# Changing a minibinder against a DUF4375 protein, residue by residue

The target is a DUF4375 domain-containing protein from Cytophagales, or possibly one domain of it. The site is a mostly helical surface, which a 71-residue minibinder meets with two helices, a strand and a loop.

Target sequence: MSEDNKYDFSKIFDKILHRPIYSRLTNDLIKSTPDEDLTQLIIDNIEVNNKGKSDGDLYSVLTAGQKIIYSTYVLETQIFNGGFGGFYVNTQCALNQFLERDLIAIGAKSLADIVRSANEMSVLILADKAEPEQLYPLDIEFRKVIDVDSLDARRVTYIKGSKEQFISA

Starting binder: MSKDKLGNVSFTVSVFGKKKEINVKDKEDLVNKVKKAVEKLSDELKLTPKEAKHVDRSIEFRIRRFLYKLD

A model of the two together, with the target as the first chain:
């Protein structure tokens, strides 16, 4: 194995131990945060202010912009964890009905279509009319779309255009 | 509840649906054992650097959610 292709997971320690977490966001902080860190700035803010809440309870108290960033971020991270199946289990299906709308709000139409199909499949799976493995092609499709059309770039664009959704009055 | 008094609390590392359960004593033990598990699963799955970056973000999110629920 070439060491040139090996990802260094030591950053997990740095991120957890050293990254500042802001309970209050300002326009200046958002403007000064590099693009690659901007989504995480928002997610950290949401999480620190809503400790201990389920995904559903947390989502219900967010602004429209926070909802969009939160739901699309949780979806994306969960797809790389355990796919749509893992996403549904880990969120207890609490975000399902909002995902298509939230993805469309940032222009991610292809991902919204995939999510619609996965949500329909999940209903069949819960009714014992389909097998969990039928989600796997949709997992692959989702990851493929993200590979060529960055969902994070769409979140960053939205955050910069809607800063009022994320700052304290 | 103090996260420093976890005892043997179970945490599951999941990468592309492959799972490894670990027992953790505290926050530092959690992070150390998760790193080792993620590295092992990443090698077994032969993740590309891009895939590994997404997994890294996912694992951090799960660790933070786990720690917040204990507070």

All structures here are computed, so every effect on binding is a prediction rather than a measurement. Each mutant is made from the incumbent, the best design so far, and only improvements carry forward.

## E to P at position 60

Q: The binder's E60, in its second helix, rests against target I16 and forms a salt bridge with R19. How does proline affect the favourability of binding?

A: It is predicted to fall, and the mutant cannot be reliably placed on the target. Proline removes the charge and probably disrupts the helix.

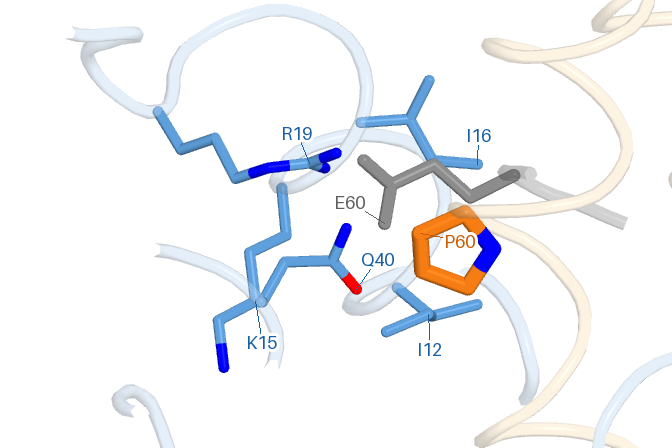
E to P at position 60, with the old side chain gray, the new one orange and target residues, including I16 and R19, blue. Here and below, any dashes link polar atoms that lie close in one sampled model; the text goes by what most predictions agree on, which may be fewer bonds.

## E to D at position 60

Q: Does shortening the same glutamate, beside target I16 and R19, to aspartate make a weaker binder?

A: No, it is predicted to be far stronger, and becomes the incumbent. D60 keeps both contacts and adds target I12. The shorter acid may let the helix sit more snugly.

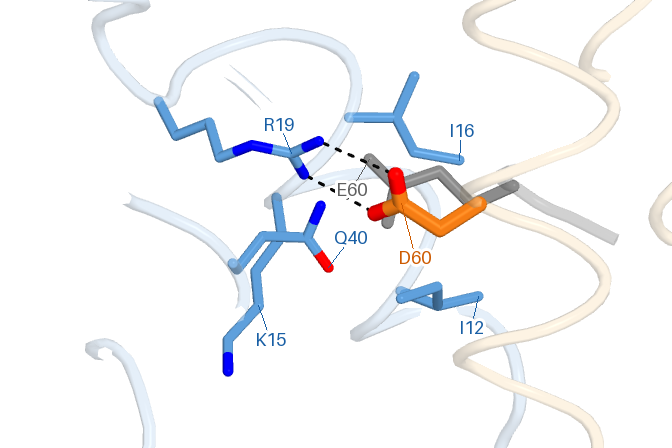
E to D at position 60, with target I12, I16 and R19.

## F to S at position 61

Q: The binder's F61 lies against target Y73 and T77. Which binds more tightly, a serine mutant or the incumbent?

A: Neither; they look equivalent in the model. Serine touches both residues, while binder S58 gains contacts with target F80 and N81, perhaps offsetting the missing ring.

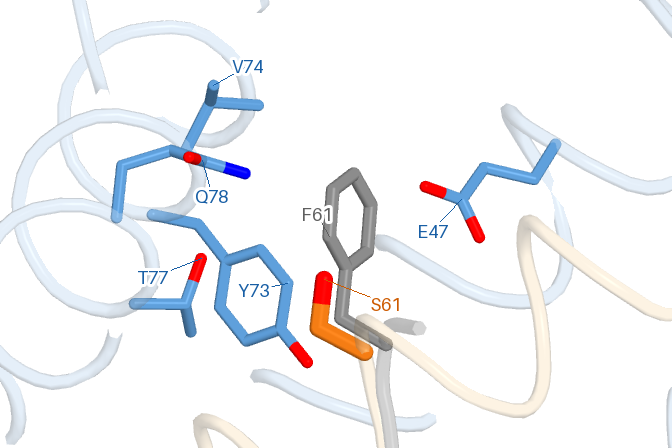
F to S at position 61, with target Y73 and T77.

## R to Q at position 64

Q: The binder's R64 hydrogen-bonds to the backbone of target I16, close to the similarly charged R19. Could glutamine cost some grip?

A: No, the predicted grip stays about the same. Glutamine only grazes target I16, R19 and I21, so the lost bond and the relieved repulsion may cancel.

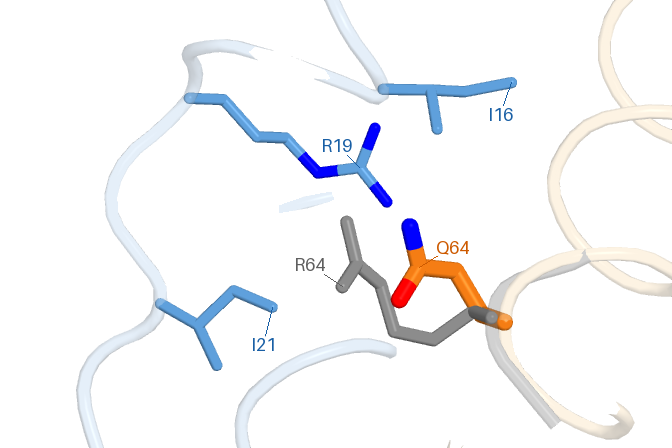
R to Q at position 64, with target I16, R19 and I21.

## R to W at position 57

Q: Midway along the second helix, binder R57 touches target Y73 and T77 and pairs with D152, near the positive R155. What does tryptophan do to binding?

A: Computed binding becomes far less favourable. The ring lies against target E76 and D152, and a bulky neutral group probably suits these acids poorly.

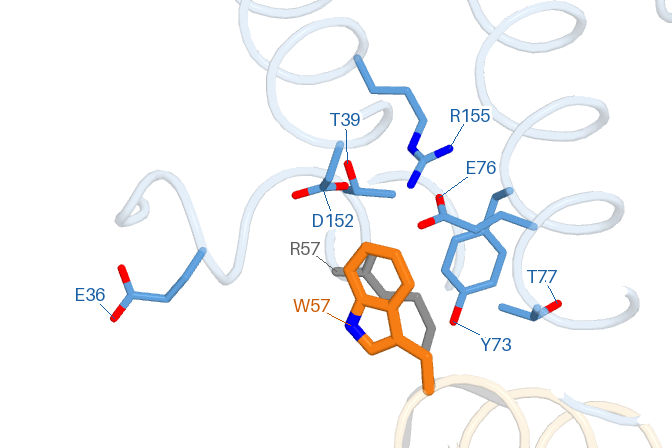
R to W at position 57, with target E76, D152 and R155.

## R to A at position 65

Q: The binder's R65 forms salt bridges with target E47 and D55 and a hydrogen bond with Y70. Would alanine weaken binding?

A: Yes, the predicted loss is large. Alanine makes no lasting contact, apparently leaving that polar cluster without its partner.

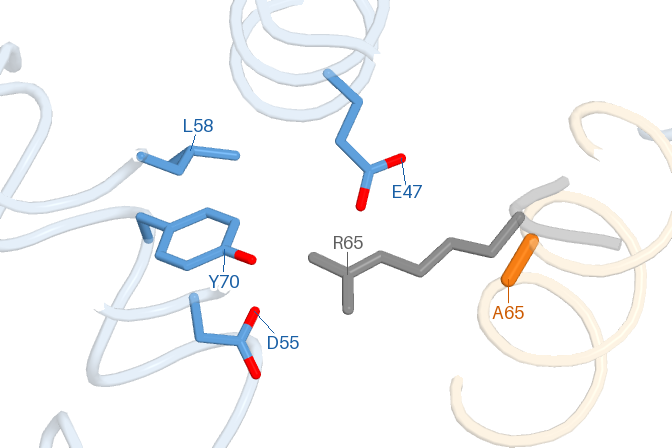
R to A at position 65, with target E47, D55 and Y70.

## R to H at position 64

Q: Histidine replaces binder R64, which bonds to the backbone of target I16. Which version binds more tightly?

A: The incumbent, according to the model. Histidine touches target I16 and hydrogen-bonds to R19, so the contacts do not explain the drop.

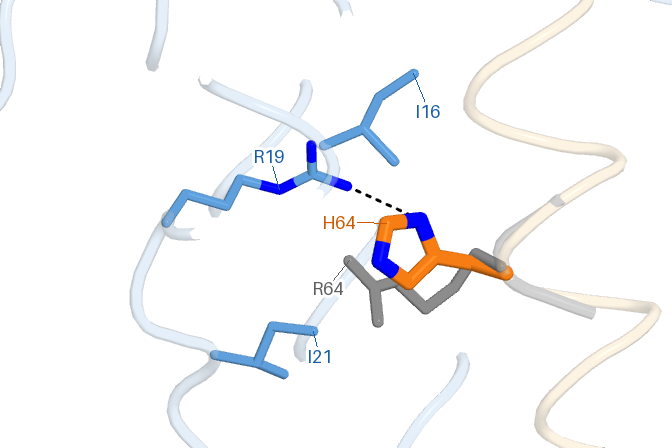
R to H at position 64, with target I16 and R19.

## F to Q at position 16

Q: In the binder's loop, F16 rests on target F80 and R143 and makes backbone hydrogen bonds with F80 and N81. Could glutamine loosen the grip?

A: Yes, the modelled grip loosens. The backbone bonds and the contact with target R143 survive, but packing against F80 goes, suggesting that an aromatic ring fits better here.

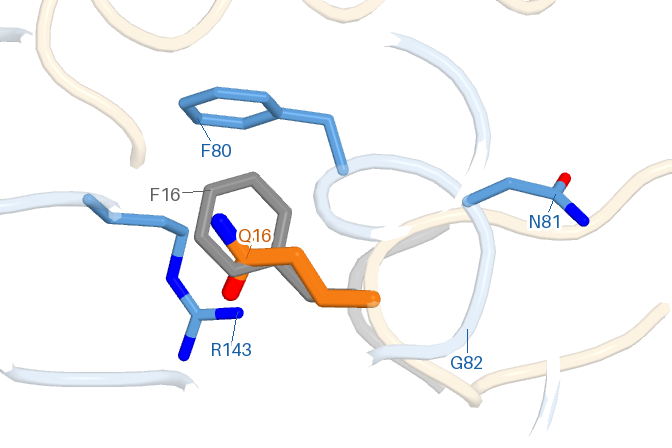
F to Q at position 16, with target F80, N81 and R143.

## R to L at position 65

Q: How does binding respond when leucine replaces binder R65, the partner of target E47, D55 and Y70?

A: Predicted favourability drops sharply. Like alanine, leucine finds no stable contact. Nonpolar bulk seems no substitute for arginine's reach and charge.

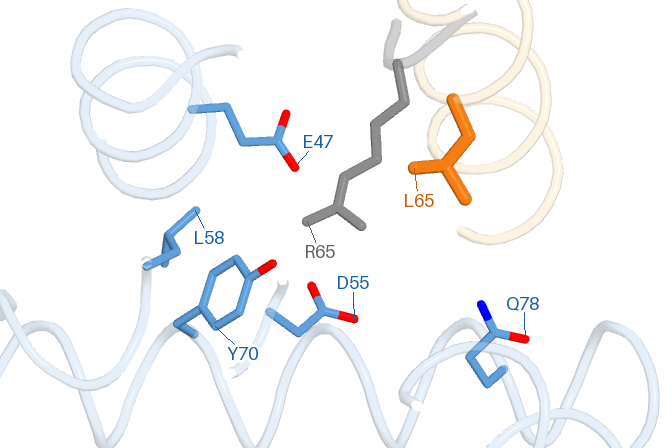
R to L at position 65, with target E47, D55 and Y70.

## R to K at position 57

Q: The binder's R57 meets target Y73, T77 and D152. Does lysine make a weaker binder?

A: A stronger one, in fact, by prediction, and the new incumbent. Lysine still touches target Y73 and remains near R155, but its salt bridge goes to E76 instead of D152. That pairing may have better geometry.

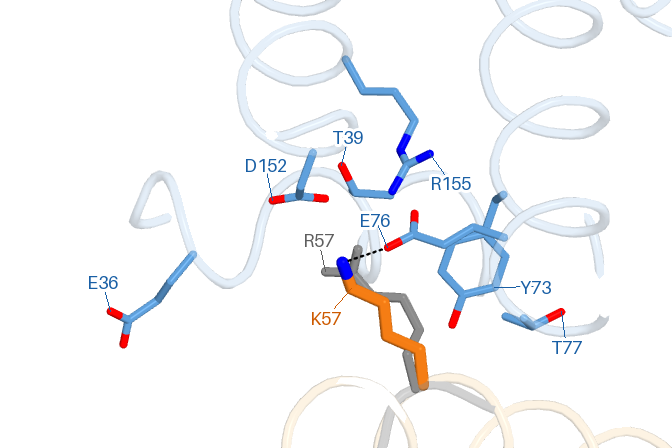
R to K at position 57, with target Y73, E76 and D152.

## S to K at position 14

Q: On the binder's strand, S14 touches target N81 and hydrogen-bonds to its backbone. Which holds more tightly, a lysine mutant or the incumbent?

A: The incumbent, by a wide predicted margin. Lysine touches target N81 without that bond, and binder K57 loses its salt bridge to target E76. The spot probably needs a small hydrogen-bonding group.

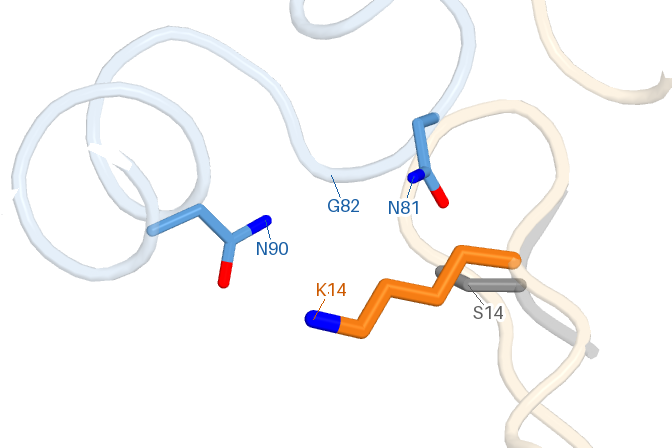
S to K at position 14, with target N81 and G82.

## F to Y at position 16

Q: The ring of binder F16 lies against target F80 and R143. Could tyrosine's added hydroxyl cost some grip?

A: No, the predicted grip tightens, and this mutant becomes the incumbent. Packing partners and backbone bonds are unchanged, leaving the gain unexplained.

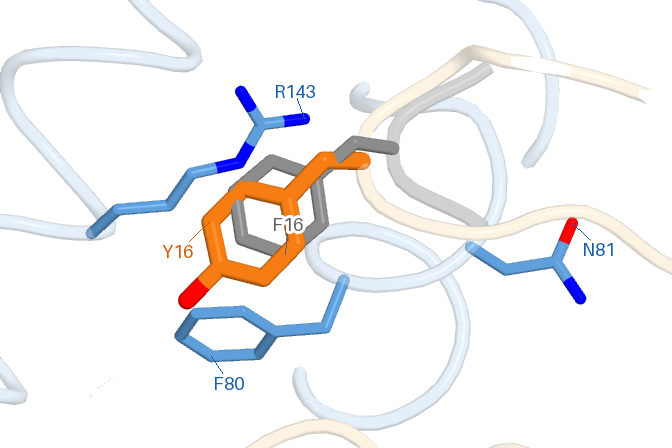
F to Y at position 16, with target F80, N81 and R143.

## R to I at position 64

Q: The binder's R64 still bonds to the backbone of target I16, near R19. How does isoleucine affect binding?

A: Computed favourability is essentially unaffected. Isoleucine only brushes target R19. As with glutamine, less repulsion may balance the lost bond.

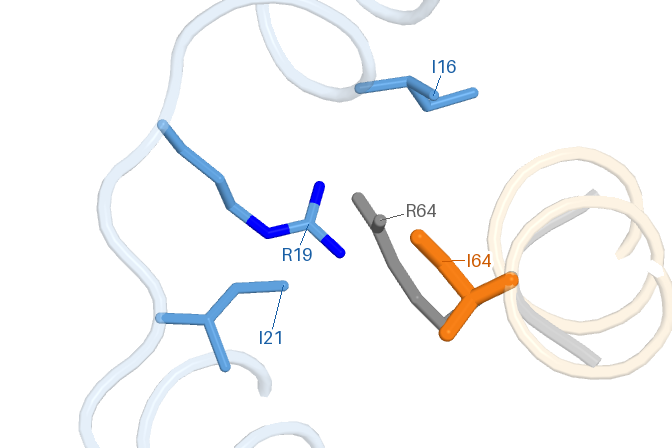
R to I at position 64, with target I16 and R19.

## Y to M at position 16

Q: The binder's Y16 sits against target F80 and R143. Is the binder weaker with methionine?

A: Yes, it is predicted to be weaker. Methionine keeps the same partners, though binder K50 and H54 lose contacts with target D147 amid other shifts. A flat ring may seat this region better than a flexible chain.

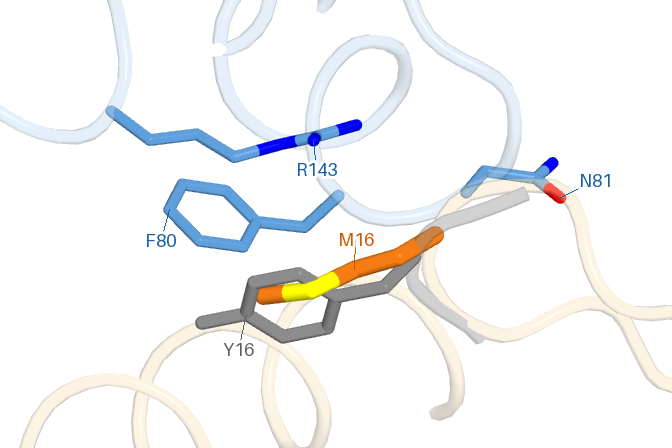
Y to M at position 16, with target F80, N81 and R143.

## D to A at position 56

Q: In the second helix, binder D56 touches target Y7 and I12 and hydrogen-bonds to Y7. Does an alanine mutant or the incumbent bind more tightly?

A: The model strongly favors the incumbent. Alanine touches target F9 and I12 but loses Y7, suggesting that the new packing cannot replace the hydrogen bond.

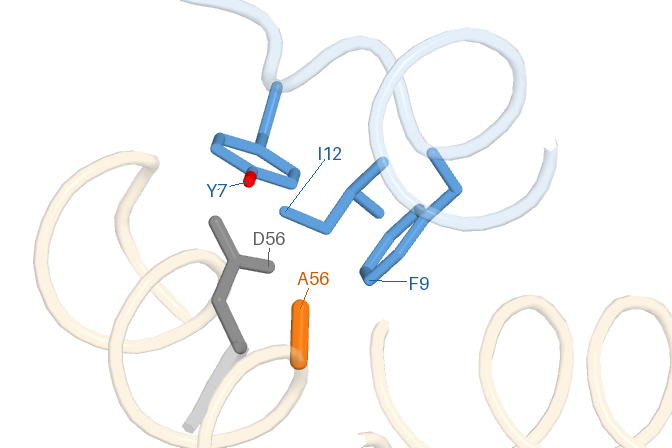
D to A at position 56, with target Y7, F9 and I12.

## A to R at position 52

Q: One helical turn earlier, binder A52 nestles against target Y7 and F9. Could arginine weaken the hold?

A: Yes, the predicted hold weakens. Arginine touches both rings, but binder D43 loses its salt bridge to target K6. The larger side chain may crowd this corner.

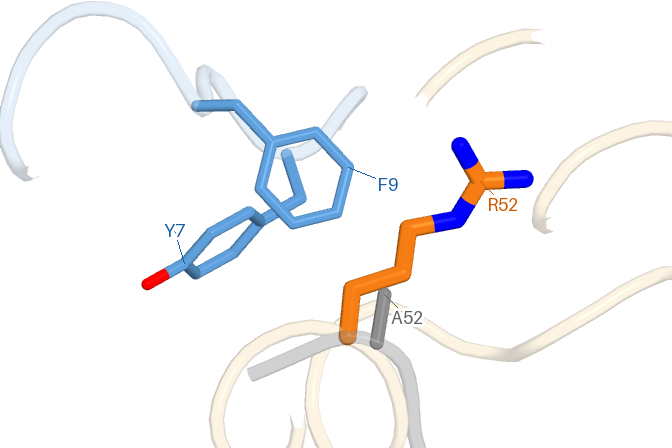
A to R at position 52, with target Y7 and F9.

## N to K at position 32

Q: N32, in the binder's first helix, makes no lasting contact with the target. How does lysine alter binding?

A: It is predicted to stay about the same, probably because lysine does not engage the target either.

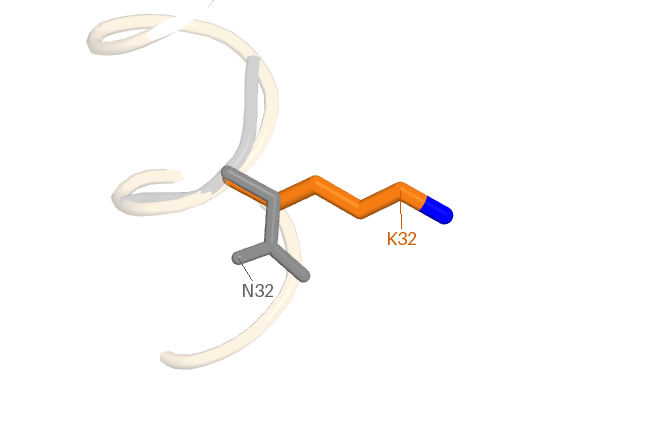
N to K at position 32, with no target residue near enough to draw.

## V to R at position 15

Q: On the binder's strand, V15 only skims target F80 and N81. Would arginine make a weaker binder?

A: Yes, far weaker by prediction, with no dependable bound arrangement to inspect. A long charged side chain might disturb the strand and loop that present binder S14 and Y16.

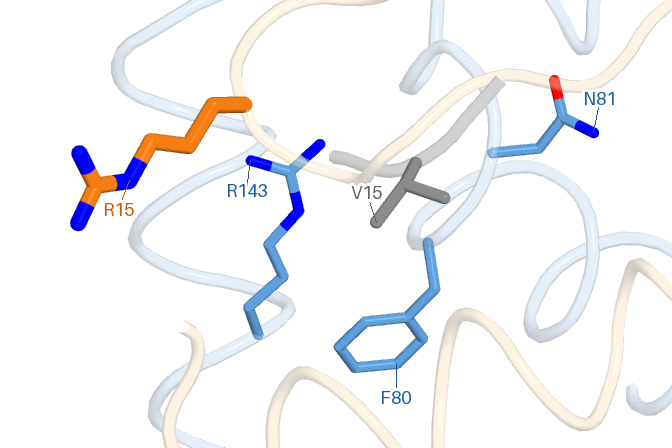
V to R at position 15, laid onto the incumbent's pose, with target F80, N81 and R143.

## K to R at position 50

Q: Near the start of the second helix, binder K50 touches target D147 and hydrogen-bonds to its backbone. Which binds more tightly, an arginine mutant or the incumbent?

A: Neither stands out in the model. Arginine keeps those contacts and adds a salt bridge to target D147, but binder S14 loses a hydrogen bond to target N81, possibly evening things out.

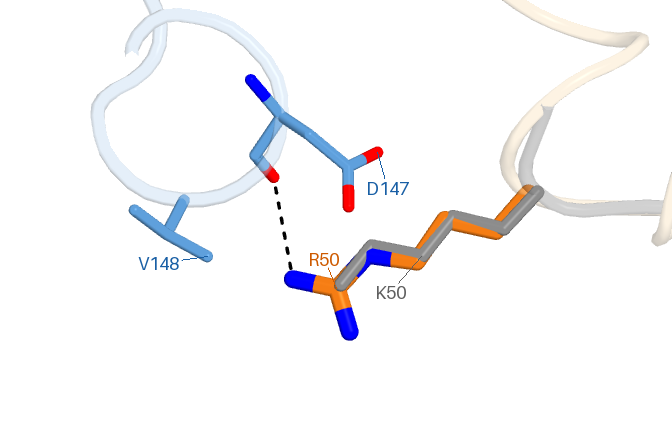
K to R at position 50, with target D147 and V148.

## The final design

The best design carries E to D at position 60, R to K at position 57 and F to Y at position 16. It is predicted to bind far better than the starting binder, with a confidently modelled interface.

Final binder: MSKDKLGNVSFTVSVYGKKKEINVKDKEDLVNKVKKAVEKLSDELKLTPKEAKHVDKSIDFRIRRFLYKLD

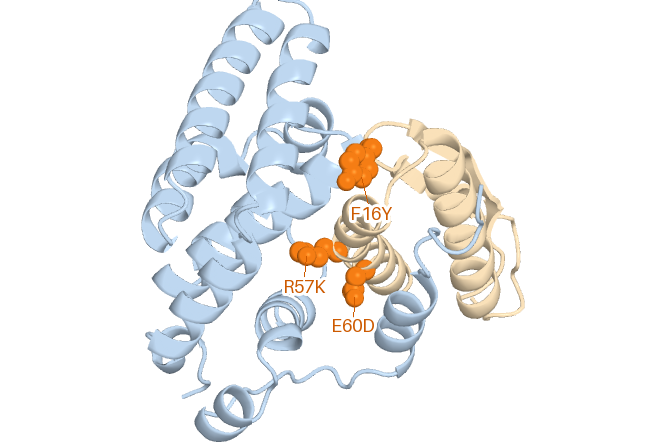
The final complex, with the target pale blue, the binder pale orange and the changed side chains as orange spheres.

## What this target wants

Along the binder's second helix, the predictions favor polar side chains of matching charge and length. Aspartate at 60 pairs with target R19 while lying against I12 and I16, and aspartate at 56 bonds to target Y7. Lysine at 57 reaches target E76, and arginine at 65 ties together target E47, D55 and Y70. The first helix covers target F9 and F13, though the residues that do so go untested.

Around target F80 and N81, the predictions favor a small serine at binder position 14, valine at 15 and an aromatic ring at 16, preferably tyrosine.

They argue against proline at binder position 60, tryptophan at 57, alanine at 56, nonpolar replacements at 65, and long positive side chains at 14, 15 or 52. Positions 32, 50 and 61 tolerate the changes tried, and 64 accepts glutamine or isoleucine but not histidine. Every predicted gain here comes from a conservative change, which favors keeping a contact's chemistry while refining its fit.